# Tuning a minibinder against the phosphatase NudJ

The surface of NudJ covered by this 72-residue minibinder included a cluster of acidic side chains, a stretch of β-strands bearing histidines and nonpolar residues, and the target's C-terminal tail. The binder met it with helix 2, helix 3 and a short terminal loop. All structures and outcomes here were computed predictions about that interface, not measurements.

Target sequence: MADPAPIPLQVWCPHVTVACVVADGDRFLMVEEEVNGRVAYNQPAGHLDDNESLATAAVRETLEETGWTVALDHLLGVHQWRSTEHGDGVIRFSFAARAIGHDPARRLDDGIRRALWLTRDEIVALGDQLRSPLVLMSIDAWLAGQRYPLALLQSLLAEDRYP

Starting binder: MDLDQMSAAELTAEMRARLEGADAAGRDRIASAFVAAYRKLLRRKARGAEEDEADVERLYRLLKRVRRQFKH

Each mutant was made from, and compared with, the current lead, meaning the best design up to that point. Swaps always refer to binder residues.

## The end of helix 3 and the face of helix 2

F70→T replaced a phenylalanine at the end of helix 3 that rested against target H15 and H86. The mutant was flagged as probably looser than the starting design, which stayed the lead. T70 could not be placed reliably, so its contacts offered no explanation, though a small β-branched side chain would plausibly cover less of the histidines than a ring.

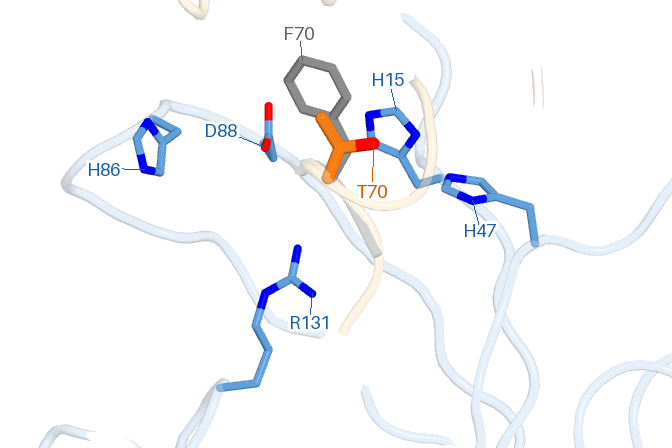
F70→T near target H15 and H86, with the old side chain in gray, the new one in orange and target residues in blue. Dashes in these pictures mark polar contacts in a single prediction; the text counts only contacts that most of the models share.

S32→R + R68→V changed both helices. Binder S32, on helix 2, had no steady partner, while R68, on helix 3, formed salt bridges with target E33, E65 and D109. Predicted binding increased, and this became the current lead. R32 hydrogen-bonded to target H15 and the backbone of C13. V68 lost the salt bridges but leaned on target E33 and kept a backbone hydrogen bond to R131. The longer reach at 32 may have outweighed that loss, although this mutant alone could not separate the swaps.

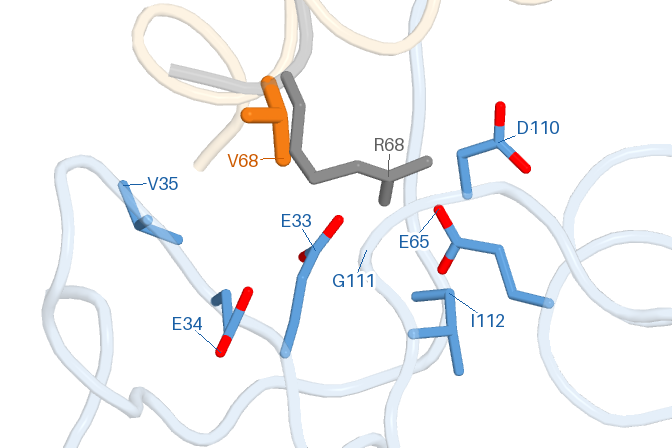
R68→V beside target E33, E65, D110 and I112.

A24→Y + A46→S replaced two helix 2 alanines that only grazed target H86 and Y162, respectively. Against the current lead, the pair was modelled as stronger, and both swaps were carried forward. Y24 lay against target H86 and D88 and hydrogen-bonded to D88, whereas S46 still hardly reached Y162. The tyrosine's added surface looked like the likelier contributor, but neither swap was tested alone.

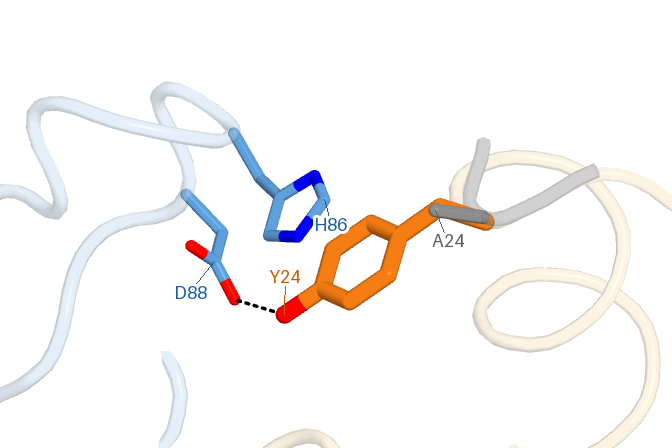
A24→Y beside target H86 and D88.

R39→F modified helix 2 where an arginine had made a salt bridge with target D50 and a hydrogen bond to the backbone of P163. Predicted affinity rose, giving a new lead. F39 settled against target D49 and D50, and binder R43 took up a salt bridge with D50. The ring probably supplied useful packing while a neighbour looked after the charge.

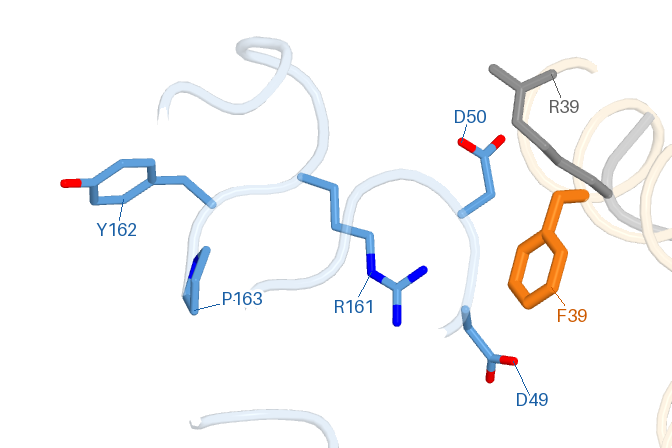
R39→F among target D49, D50, Y162 and P163.

## The histidine patch and the acidic cluster

Y24→F + F70→Y removed a hydroxyl from one ring and added one to another. Binder Y24 had touched target H86 and hydrogen-bonded to D88, and F70 had rested on target H15. The combination was judged likely to harm binding and was dropped. F24 kept only target H86, while Y70 touched H15 and H86. Either the lost bond to D88 or the cost of accommodating a polar group at 70 could have been responsible.

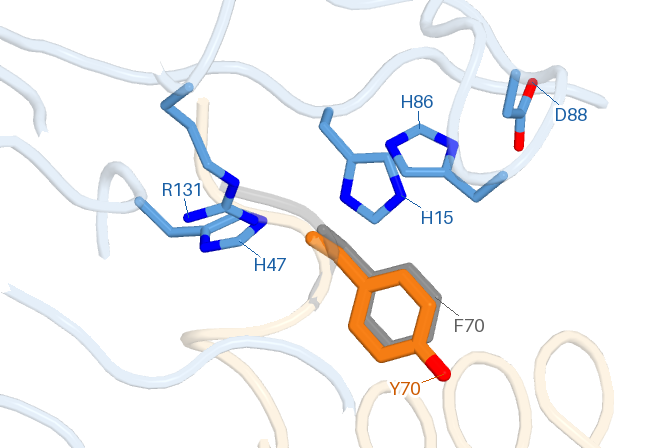
F70→Y near target H15, H86 and D88.

V68→R put the starting residue back on helix 3, where valine now offered only a backbone hydrogen bond to target R131. It came out as probably far tighter than the current lead and was kept. R68 formed salt bridges with target E33, E65 and D109, hydrogen-bonded to the D110 backbone, and lay along E33, G111 and I112. Arginine's long stem and broad, charged tip seemed well suited to engaging several carboxylates at once. In hindsight, this suggested that S32→R had driven the earlier gain despite the valine.

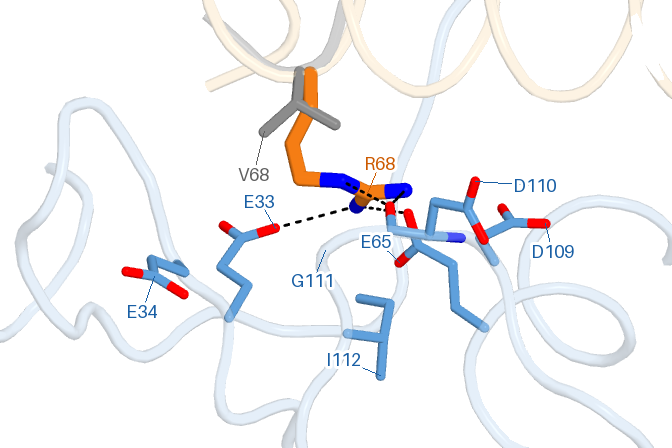
V68→R among target E33, E65, D109 and I112.

D28→N + F70→N replaced a helix 2 aspartate, which hydrogen-bonded to target H15 but sat near the like-charged D88, along with the ring resting on H15. Computed binding showed a large decrease, and the lead stood. N28 barely reached either target residue, although N70 still touched H15. Any relief of charge repulsion was apparently outweighed by losing the hydrogen bond, the aromatic surface or both.

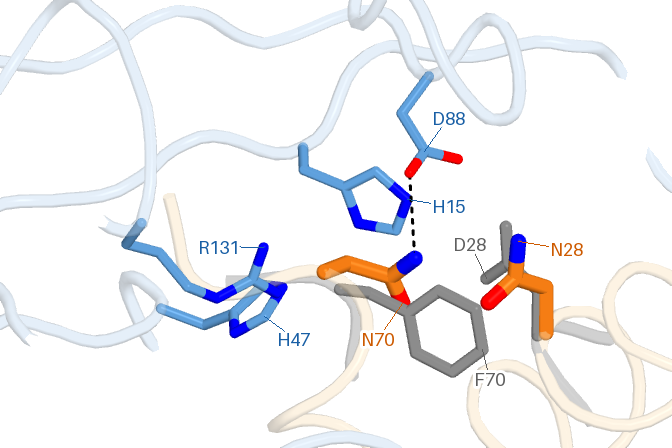
D28→N + F70→N around target H15, H47 and D88.

R65→L exchanged a helix 3 arginine that leaned on target D110. Mutant and current lead were predicted to be about equivalent, so arginine stayed. L65 leaned on the same residue, which suggested that this position supplied modest packing and had little need of a charge, even beside an aspartate.

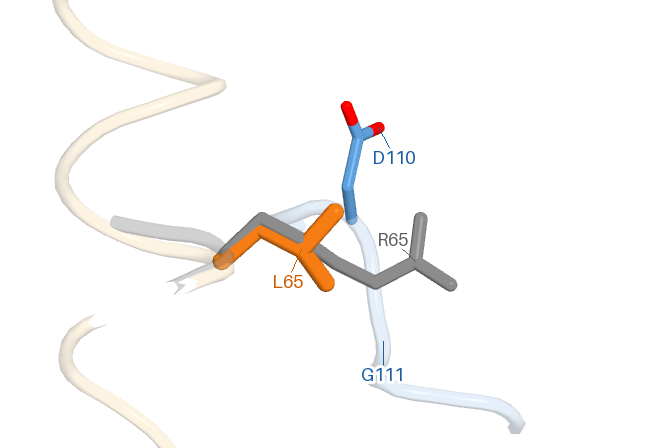
R65→L beside target D110 and G111.

With F70→L, an aliphatic side chain took the place of the ring on target H15. Expected affinity fell sharply, and the swap was discarded. L70 only skimmed target H15, D88 and R131. Binder D28 also lost its hydrogen bond to H15, and binder Q69 lost its bonds to target N36 and R131. Hydrophobicity alone seemed insufficient here: the flat phenyl ring may have both fitted the histidine and held its neighbours in position.

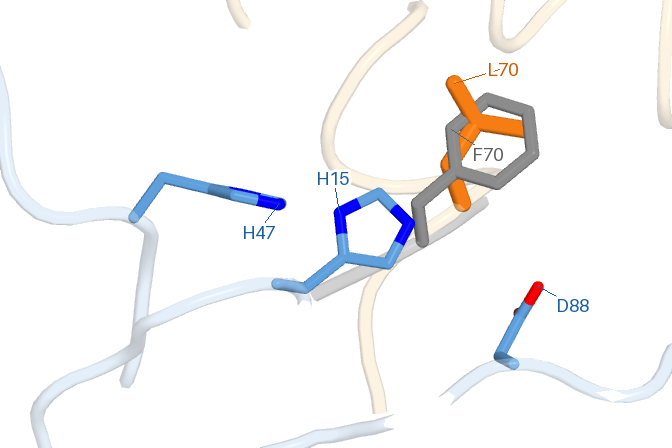
F70→L near target H15, H47 and D88.

## Helix 2 beside the target's tail

F39→K put a positive charge where the lead's phenylalanine sat against target D49 and Y162. The swap was rated as likely detrimental to binding and was not kept. K39 made a salt bridge with target D50 but gave up the ring's contacts. A flexible ion pair, competing with water, was probably worth less than the packing it replaced.

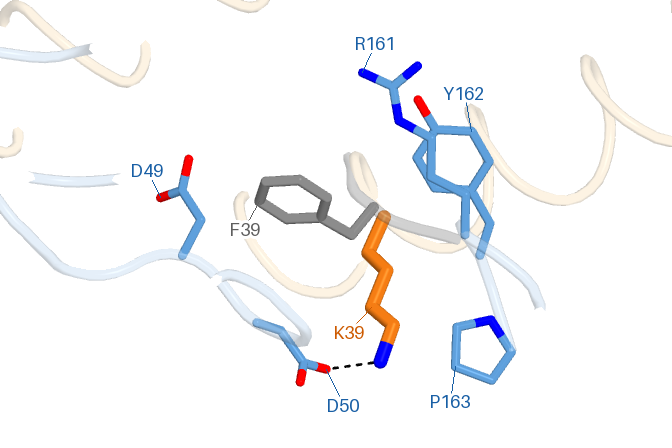
F39→K among target D49, D50 and Y162.

F39→W enlarged that same ring next to target D49 and Y162. This mutant was probably looser than the current lead, according to the prediction, so F39 remained. W39 touched target D49, D50 and R161, but binder L42 lost contact with target Y162 and binder R43 lost its hydrogen bond to target P163. The bulkier indole may have disturbed how the target's tail lay along the helix.

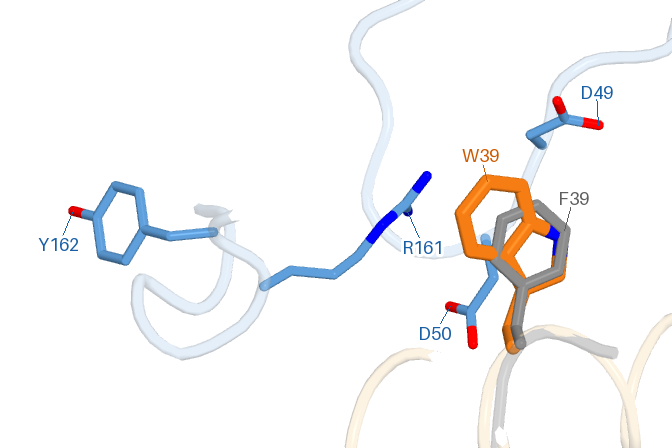
F39→W among target D49, D50, R161 and Y162.

## The terminal loop and the charged face of helix 3

H72→W changed the binder's C-terminal residue, which nestled against target W81 and V90, hydrogen-bonded to D88 and made a backbone hydrogen bond to N42. Predicted binding decreased, and histidine was retained. W72 kept the packing, added target R131 and made a backbone bond to R92, but the bonds to D88 and N42 were gone. The extra surface apparently did not repay those polar contacts.

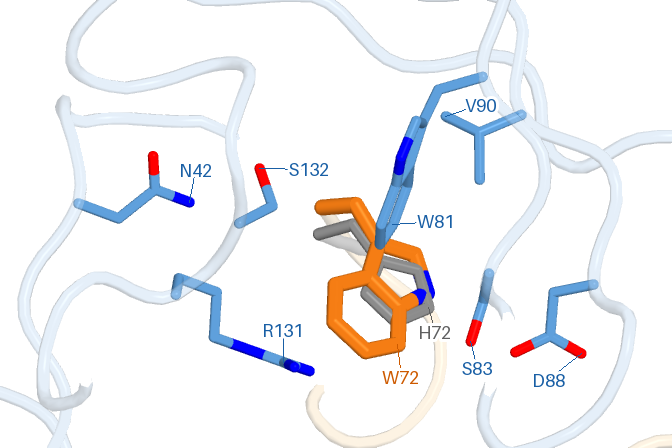
H72→W among target N42, W81, D88, V90 and R131.

R65→Y + K71→H replaced the arginine on target D110 and a loop lysine that formed salt bridges with target E33 and E65 and touched A45 and G46. Next to the current lead, the mutant was modelled as weaker and set aside. Y65 lay on target D110 and G111, while H71 turned to W81 and S83. Binder D28 and R32 both lost their hydrogen bonds to target H15. A rearranged loop might have unsettled that patch, though the blame could not be assigned to one swap.

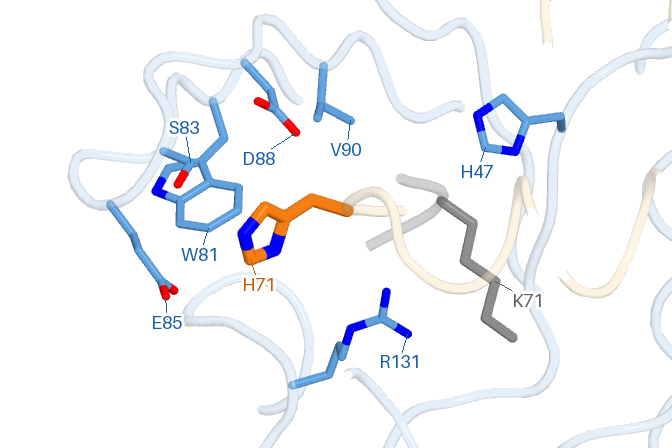
K71→H near target H47, W81, S83 and D88.

K64→R altered a helix 3 lysine that formed salt bridges with target E61, E64 and D109, close to the positive R60. Computed affinity held about steady, and the lead kept lysine. R64 preserved those bridges, added one to target E65 and packed against E64 and D109. The added contacts brought no clear gain, perhaps because either cation already satisfied the site.

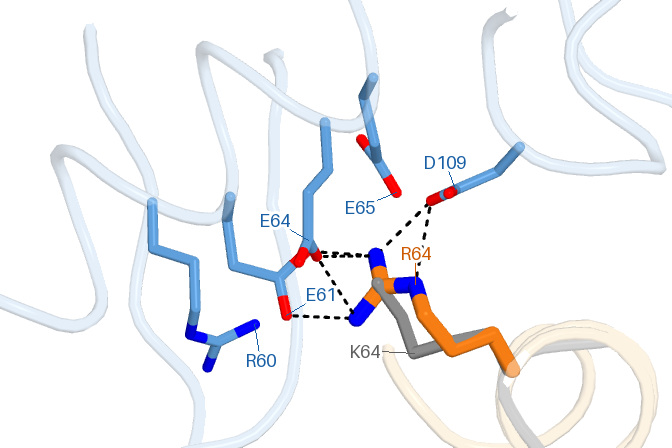
K64→R among target R60, E61, E64, E65 and D109.

R65→H + H72→Q swapped the arginine resting on target D110 and the histidine that touched target W81 and V90 and bonded to D88. The pair was expected to hurt binding and went no further. H65 scarcely met the target, and binder R68 lost its salt bridge to target D109. Q72 kept the packing and made backbone bonds to target N42 and R92, but had no bond to D88. Either site could have accounted for the decline.

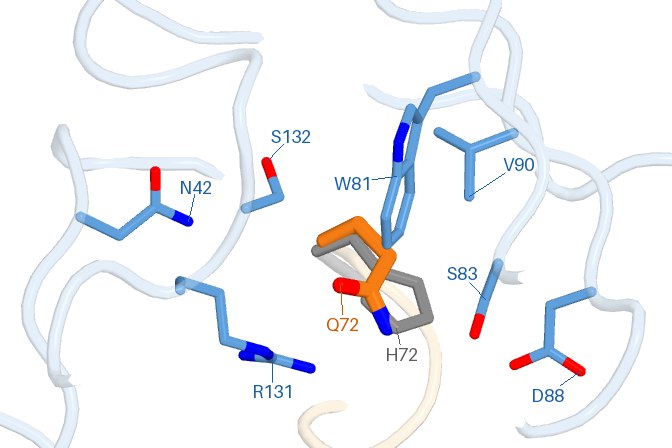
H72→Q among target N42, W81, D88 and V90.

K64→E + R68→K changed two residues facing the acidic cluster, where binder K64 paired with target E61, E64 and D109, and binder R68 with target E33, E65 and D109. The prediction flagged it as probably far looser, and the lead was unchanged. E64 on the binder now faced like charges, and K68 touched target G111 and I112 without forming salt bridges. Repulsion and lysine's shorter reach were both plausible causes, but their shares were unknown.

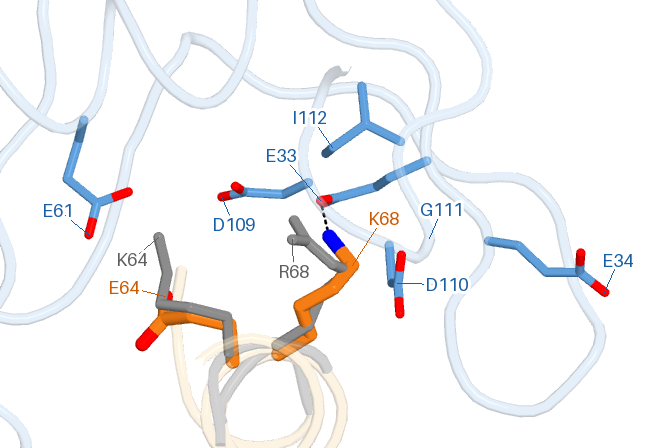
K64→E + R68→K facing target E33, E61, D109 and I112.

K71→A trimmed the loop lysine that paired with target E33 and E65 and hydrogen-bonded to the A45 backbone. There was essentially no change in predicted binding, so K71 stayed. A71 made only a backbone hydrogen bond to target R131, while binder R65 and H72 picked up bonds to target E34 and R92, respectively. Those may have compensated, or the lysine may have added little because binder R68 already engaged the same glutamates.

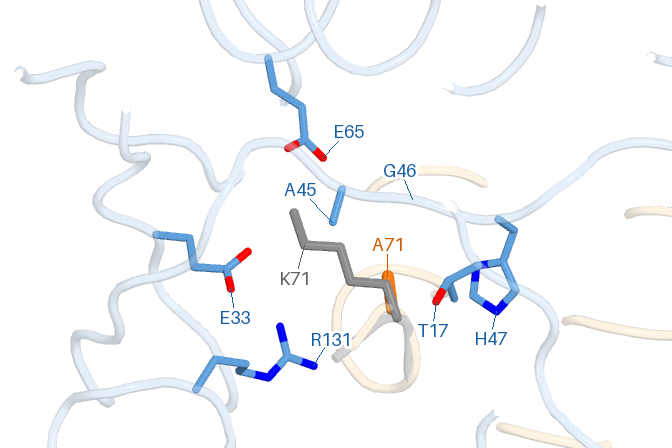
K71→A near target E33, A45, E65 and R131.

## The interface as a whole

The best design was the lead that emerged from V68→R. It differed from the start by A24→Y + S32→R + R39→F + A46→S, was predicted to bind far better, and had a confidently modelled interface.

Final binder: MDLDQMSAAELTAEMRARLEGADYAGRDRIARAFVAAYFKLLRRKSRGAEEDEADVERLYRLLKRVRRQFKH

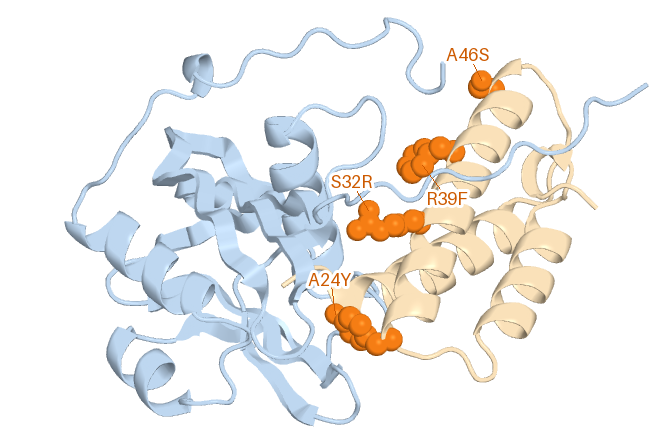
The whole final complex, with the target in pale blue, the binder in pale orange and side chains that differ from the start as orange spheres.

The predictions favored a binder that presented positive charge to NudJ's acidic cluster, with arginine at 68 and either lysine or arginine at 64. Around target H15, H86 and D88, they favored phenylalanine at binder position 70, supported by Y24, D28 and R32, although the evidence for those three came from paired swaps. Beside the target's tail, phenylalanine at 39 outranked arginine, lysine and tryptophan. At 72, histidine's mix of packing and hydrogen bonding fared best.

Binder positions 65 and 71 were more forgiving, accepting leucine and alanine, respectively, so a salt bridge in a model did not always mark an essential residue. The changes the predictions argued against were replacing the phenyl ring at 70, putting tryptophan at 39 or 72, shortening R68 and, most likely, pointing a negative charge into the acidic cluster.